# Substitutions in a minibinder against the Foxborovirus minor tail protein

The target is the minor tail protein from Foxborovirus.

Target sequence: MMYQETTVFYHSKAQEPRAHPSWHVQYPTGSAPLVPRVGDHVESSGLRPVLKVSWSMHVNRPGRTLINVELGAPE

Starting binder: SDLYEAHIPAGVGDGSVFIIIDAPEEKTEKKLRAALKKNPKAVFVDAPVDKSYSDEEIRELAARNVEKLRRILKKIIPPGEEVDVFLNIILVN

Folding the sequences together gives this model.
Amino acid sequence: MMYQETTVFYHSKAQEPRAHPSWHVQYPTGSAPLVPRVGDHVESSGLRPVLKVSWSMHVNRPGRTLINVELGAPE
Amino acid sequence: SDLYEAHIPAGVGDGSVFIIIDAPEEKTEKKLRAALKKNPKAVFVDAPVDKSYSDEEIRELAARNVEKLRRILKKIIPPGEEVDVFLNIILVN
Repeated sequence: MMYQETTVFYHSKAQEPRAHPSWHVQYPTGSAPLVPRVGDHVESSGLRPVLKVSWSMHVNRPGRTLINVELGAPE
Repeated sequence: SDLYEAHIPAGVGDGSVFIIIDAPEEKTEKKLRAALKKNPKAVFVDAPVDKSYSDEEIRELAARNVEKLRRILKKIIPPGEEVDVFLNIILVN
């Protein structure tokens, strides 16, 4: 299976008092992205748990995968 | 660049597969939603997408559903109208 161009976005949860700036990692077509899972930890202005992961695929305009990663409070 | 931030609607249930429609005309959105309601197997999976799914399994599920959805929507989206439709999969624990 060929990997589409993939962008993994990292966001703070809604109303997080210690929010971090949103950021992303872009993977070109053919590269397998590193996608975290709920319970993993990610460094983003402090080491934060992954709370939610969602995948988003364009239906009528093909070629890209979007992955949203919601991070919690720093530990 | 044309980077898109995905937005997860408030009130989406856990483990759901759902469709986001961004259409310039309300009548177009209504037509698309009606067509999707008539084709639930193209829109939804029978079971939650949970942590047992590998990334490859998620991609294959998404690809199959996207292809079914594209076939349905192709007949409804007016040529030249700026409509964006997204298939979204939220992983459950």

Nothing here is measured in a lab: the structures and the effect of each change are computed predictions.

## 1. H7F + D46Q

Neither the binder's loop residue His7 nor Asp46, in its second strand, makes steady contact with the target. As far as predicted binding goes, the pair is beneficial, and this candidate becomes the running best.

Phe7 rests against target Asn68, while Gln46 makes no lasting contact. Some packing against target Val38, Ser56 and Asn60 disappears. The new aromatic contact may explain the gain, but neither substitution is tested alone.

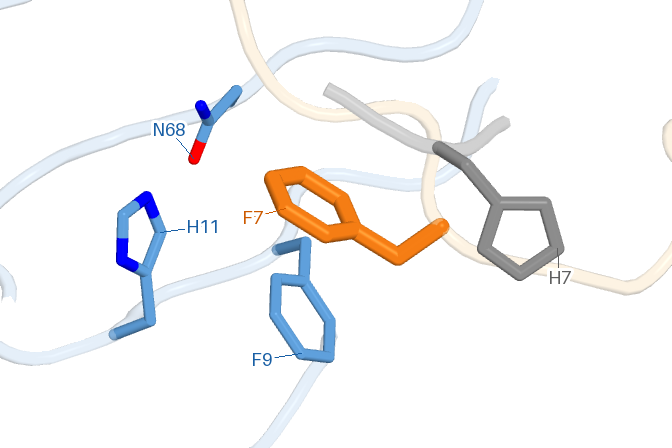
H7F near target Phe9, His11 and Asn68, with the old binder laid onto the new pose (old side chain gray, new orange, target residues blue). Each close-up shows one of several predicted models, with close polar atoms joined by dashes; some don't hold up in repeat predictions, and the text doesn't count them.

## 2. V85M + L91F

Both positions lie in the binder's third strand, which pairs with a target strand. Val85 and Leu91 pack against target Val59 and Val53, respectively, and share backbone hydrogen bonds with them. Under these substitutions, the interface is predicted to become much weaker.

Met85 keeps valine's contacts. Phe91 touches target Arg37 and Val53 but loses its backbone bond, and the binder shifts. The bulkier side chains may disturb the strand pairing.

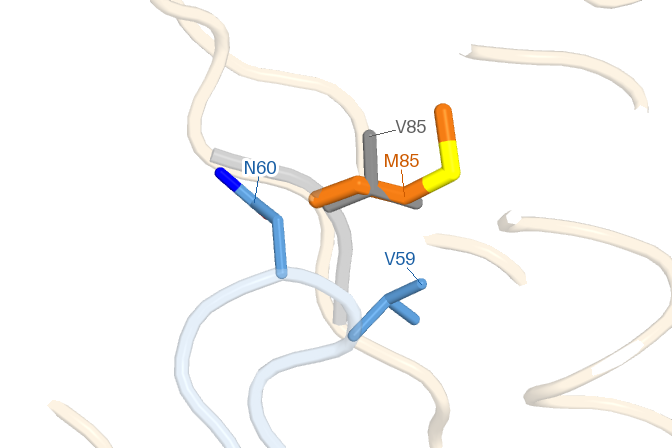
V85M beside target Val59 and Asn60.

## 3. A6G + L91K

Binder Ala6 is a loop residue with no steady contact, whereas Leu91 sits against target Val53. In the prediction, the pair renders the binder far less potent at binding.

Lys91 retains the backbone bond but packs against target Trp55 instead. Binder Tyr53 and Asp55 both lose hold of target Arg37, and new packing elsewhere does not compensate. A positive charge near that arginine is plausibly unfavorable, though glycine could also loosen its loop.

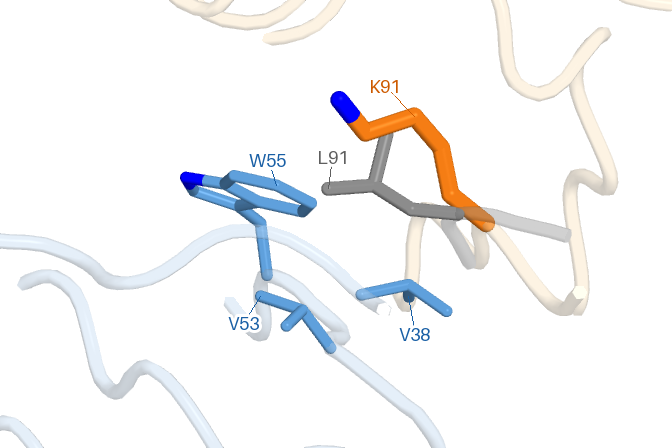
L91K with target Val38, Val53 and Trp55.

## 4. F7V + A10T

In the binder's early loop, Phe7 leans on target Asn68, which Ala10 only grazes. For predicted binding, this combination is neutral, so the running best stays.

Val7 packs against target Leu66 and makes a backbone hydrogen bond to Asn68, while binder Tyr4 picks up target Phe9. Thr10 has no steady partner. The loop seems able to trade one set of contacts for another.

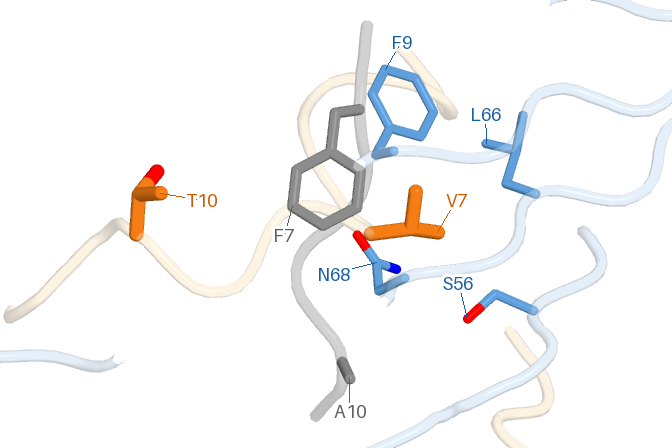
F7V + A10T with target Phe9, Ser56, Leu66 and Asn68, the old binder overlaid on the new pose.

## 5. P9V + R70E

The binder's loop residue Pro9 brushes target Asn68. Arg70, in its second helix, packs against target Val59 and hydrogen-bonds to that residue's backbone. With both replaced, the modelled interface becomes much weaker.

Val9 makes no steady contact and Glu70 hardly reaches target Val59, although the early loop gains some packing. Glutamate is shorter than arginine and cannot donate the same hydrogen bond, which may contribute, as may losing proline's rigidity.

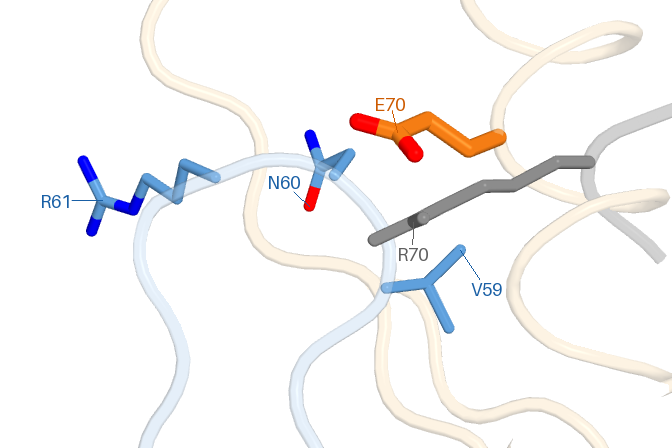
R70E near target Val59, Asn60 and Arg61.

## 6. Y4K + L87A

Binder Tyr4, in the early loop, lies against target His58 and Arg64. Binder Leu87, in the third strand, both packs and pairs backbones with target Met57. These substitutions are expected to leave the binder far less potent at binding.

It adopts a different pose, with Ala87 disengaged and Lys4 just skimming target Trp55. Removing two substantial packing groups probably undermines the original arrangement.

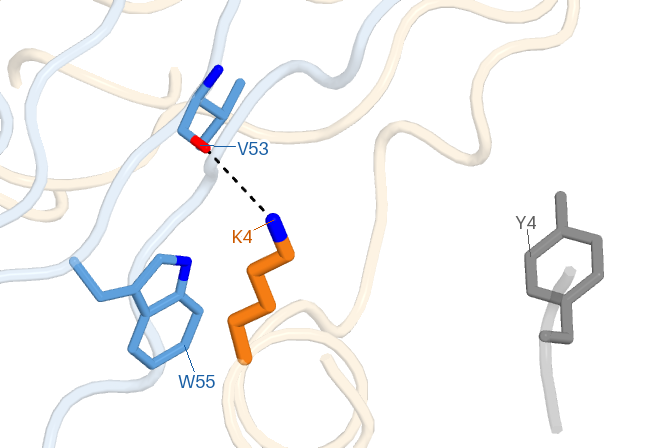
Y4K with target Val53 and Trp55, the old binder overlaid on the new pose.

## 7. A10S + V85I

Binder Ala10 lightly touches target Asn68, while Val85 pairs with target Val59 and makes a backbone hydrogen bond to Asn60. As far as computed binding goes, the change is strongly detrimental.

Ile85 holds target Val59 but loses the Asn60 bond, and Ser10 grazes target Leu66. Since position 10 contributes little contact, a tight fit at 85 is the likelier explanation, though unproven.

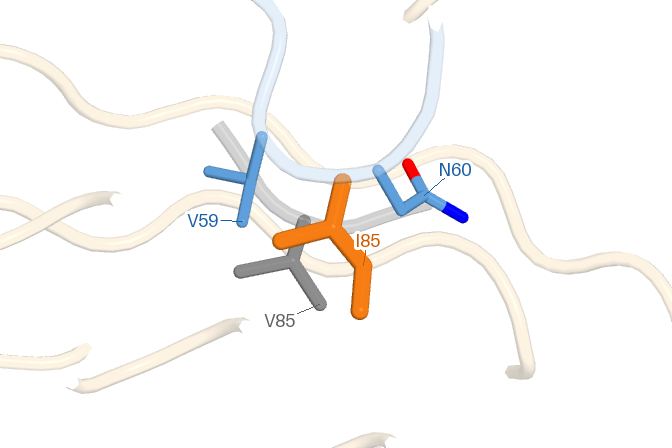
V85I beside target Val59 and Asn60.

## 8. R59E + V85F

Arg59, in the binder's second helix, lies across target Met1, Tyr3 and Trp55, and binder Val85 meets target Val59 and Asn60. Under this pair, the interface is predicted to weaken greatly.

No reliable pose emerges, so new contacts cannot be read. Glutamate may suit the aromatic patch less well than arginine, and phenylalanine may crowd the paired strands.

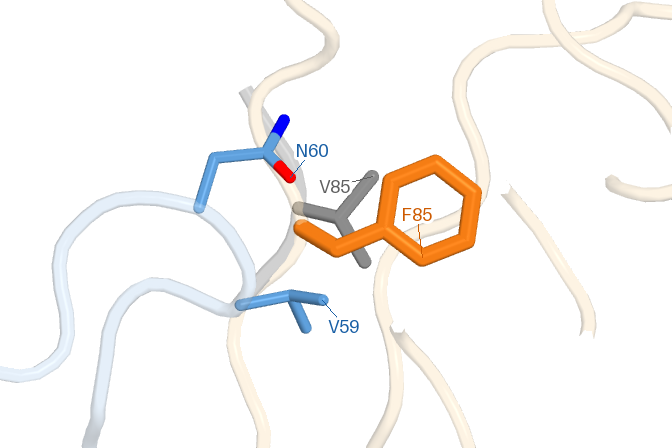
V85F with target Val59 and Asn60.

## 9. Y4F + R70L

Binder Tyr4 contacts target His58 and Arg64, and binder Arg70 bonds to the backbone of target Val59. The substitutions render the binder far less potent in predicted binding.

Its placement is too uncertain to assign contacts. Both changes remove hydrogen-bonding groups, so greasy bulk alone may be insufficient at one or both positions.

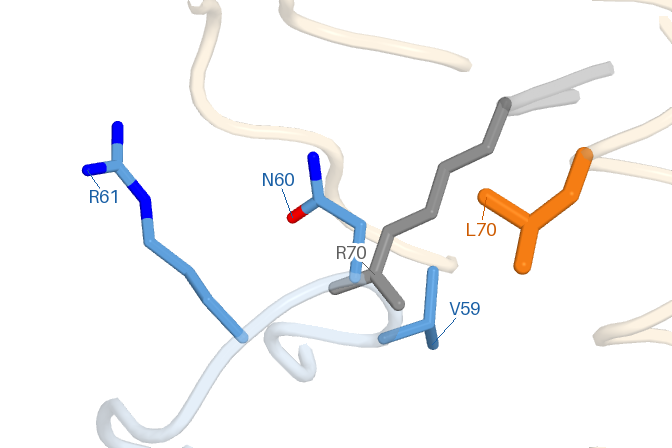
R70L near target Val59, Asn60 and Arg61.

## 10. D55I + F86L

Asp55, in the binder's second helix, forms a salt bridge with target Arg37 and touches Trp55. Binder Phe86, in the third strand, rests on target His58. For modelled binding, replacing them is highly detrimental.

The prediction settles on no dependable arrangement. Isoleucine cannot form the salt bridge and leucine offers the histidine no aromatic face, so either loss could matter.

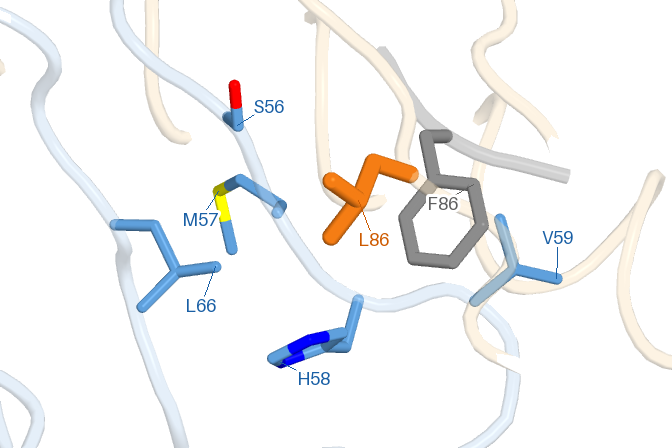
F86L among target Ser56, Met57, His58, Val59 and Leu66.

## 11. A10S + L91Q

Binder Ala10 is at the edge of contact with target Asn68, and Leu91 is paired with target Val53. With these substitutions, the interface is expected to become weaker.

Gln91 preserves both the backbone bond and the packing, Ser10 has no stable contact, and binder Ile90 gains target Ser54. The contacts do not explain the decline, though a polar amide is probably a poorer neighbor for valine.

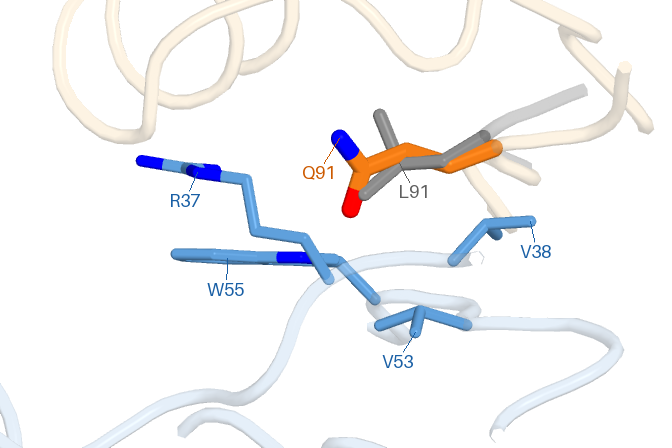
L91Q with target Arg37, Val38, Val53 and Trp55.

## 12. I8V + L91Y

The binder's loop residue Ile8 packs against target Leu66, as Leu91 does against target Val53. This pair is predicted to make the binder much less potent at binding.

There is no trustworthy pose to inspect. Together with the Phe91 candidate, the result suggests that an aromatic ring fits poorly here, although trimming Ile8 may also cost packing.

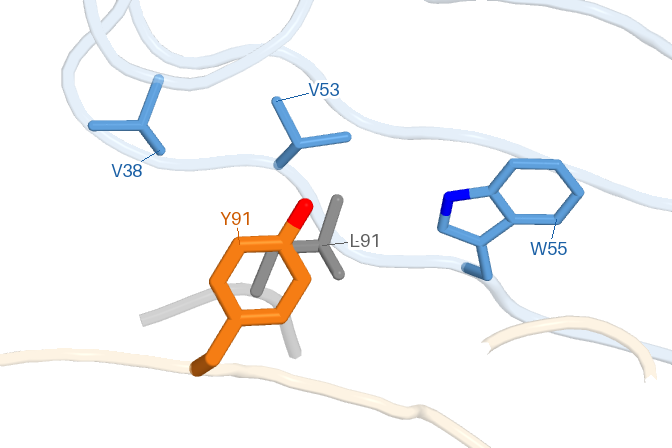
L91Y near target Val38, Val53 and Trp55.

## 13. R59H + R70E

On the binder's second helix, Arg59 covers target Met1, Tyr3 and Trp55, while Arg70 hydrogen-bonds to target Val59. In terms of predicted binding, this candidate is strongly detrimental.

His59 keeps the same partners. Glu70 touches target Val59, now joined by binder Leu73, but the hydrogen bond is gone. Both Glu70 candidates fare badly, which points toward position 70 without isolating it.

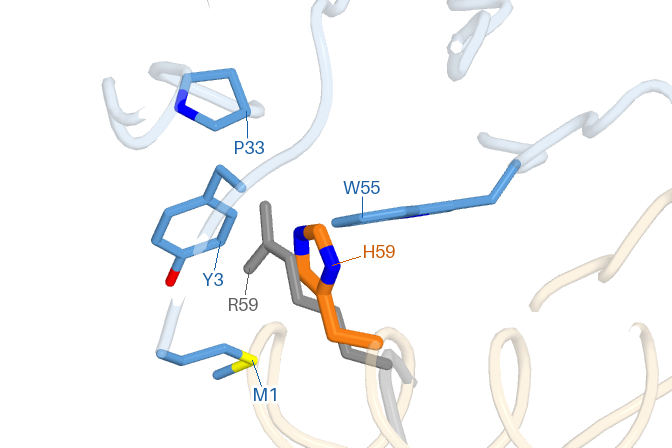
R59H with target Met1, Tyr3, Pro33 and Trp55.

## 14. A47N + S54T

Ala47, in the binder's second strand, has no steady target contact, and its loop residue Ser54 only brushes target Arg37. Under this pair, the computed interface becomes stronger, and both substitutions join the running best.

Asn47 still has no target partner, and Thr54 remains at the fringe of target Arg37, so the contacts leave the gain unexplained. A subtle change in the binder's own conformation is one possibility.

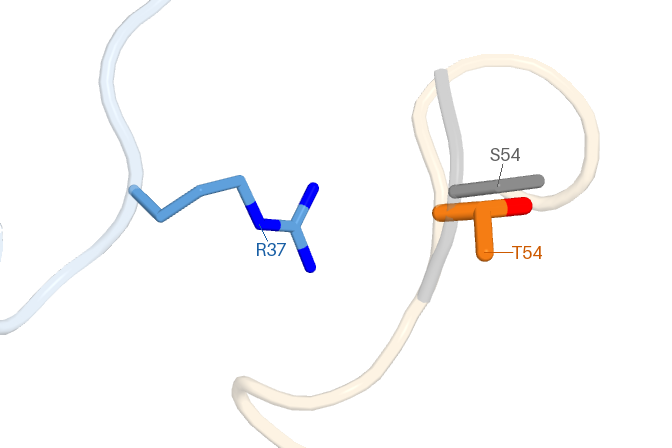
S54T beside target Arg37.

## 15. Y53G + L91N

The binder's loop residue Tyr53 makes a backbone hydrogen bond to target Arg37, and binder Leu91 pairs with target Val53. Relative to the new running best, these substitutions render the binder far less potent in modelled binding.

The pose cannot be called with confidence. Glycine may make the loop too flexible, while asparagine lacks leucine's hydrophobic surface.

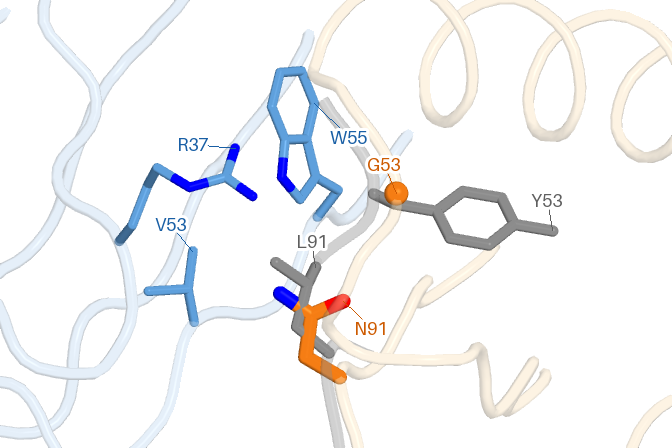
Y53G + L91N with target Arg37, Val53 and Trp55.

## 16. D55E + I58M

Binder Asp55 and Ile58 both touch target Trp55 from the second helix, and Asp55 also forms the salt bridge to target Arg37. As far as predicted binding goes, the pair is very detrimental.

Both new residues still touch the tryptophan, and binder Ala62 gains target Met57, but the salt bridge disappears. Keeping the charge seems insufficient when the side chain lengthens, though Met58 may share the blame.

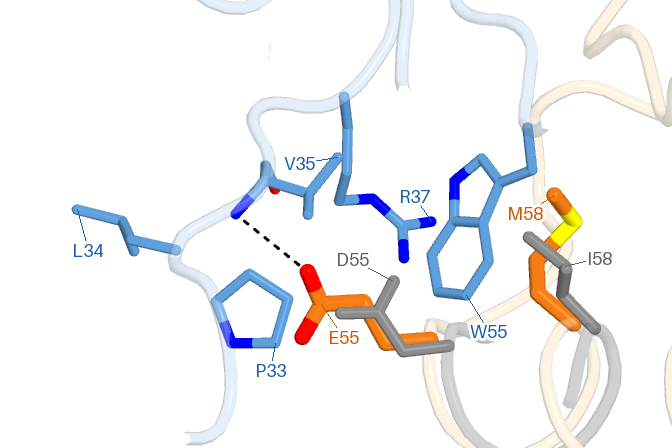
D55E + I58M among target Pro33, Leu34, Val35, Arg37 and Trp55.

## The resulting design and what the target wants

The overall best is candidate 14, carrying H7F + D46Q + A47N + S54T. It is predicted to bind far better than the starting design, with a confidently modelled interface.

Final binder: SDLYEAFIPAGVGDGSVFIIIDAPEEKTEKKLRAALKKNPKAVFVQNPVDKSYTDEEIRELAARNVEKLRRILKKIIPPGEEVDVFLNIILVN

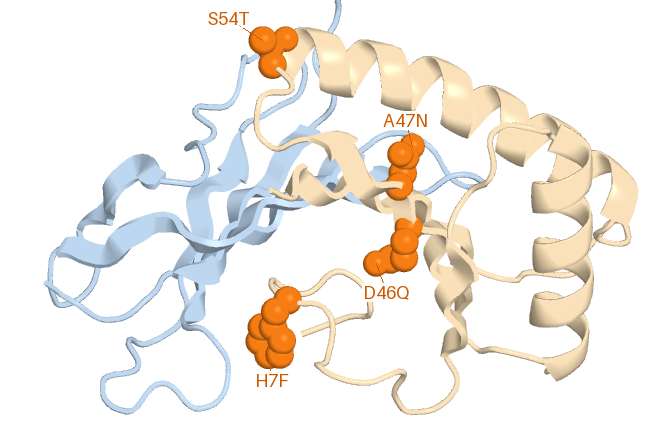
The final complex, with the target pale blue, the binder pale orange and side chains that differ from the start as orange spheres.

The predictions favor a binder strand whose Val85, Leu87, Ile89 and Leu91 pair backbones with target Val59, Met57, Trp55 and Val53. Aliphatic side chains of the existing size appear to suit it: every candidate enlarging Val85, or making Leu91 aromatic, polar or charged, does worse. On the same strand, aromatic Phe86 meets target His58 and acidic Asp84 bridges to target Arg61.

On the binder's helix, they favor a short acid at 55 for target Arg37, which also bonds to the backbone of binder residues 51 to 53. They also favor keeping Ile58 and Arg59 against target Trp55, and Arg70 against target Val59, although Arg70's hydrogen bond is absent from the final model.

The gains come from peripheral positions, and even Phe7 has no steady contact in the final complex. Because substitutions come in pairs, these preferences are inferences. Overall, the predictions favor varying the margins while avoiding changes that crowd the paired strand, strip its packing or break the bonds to target Arg37.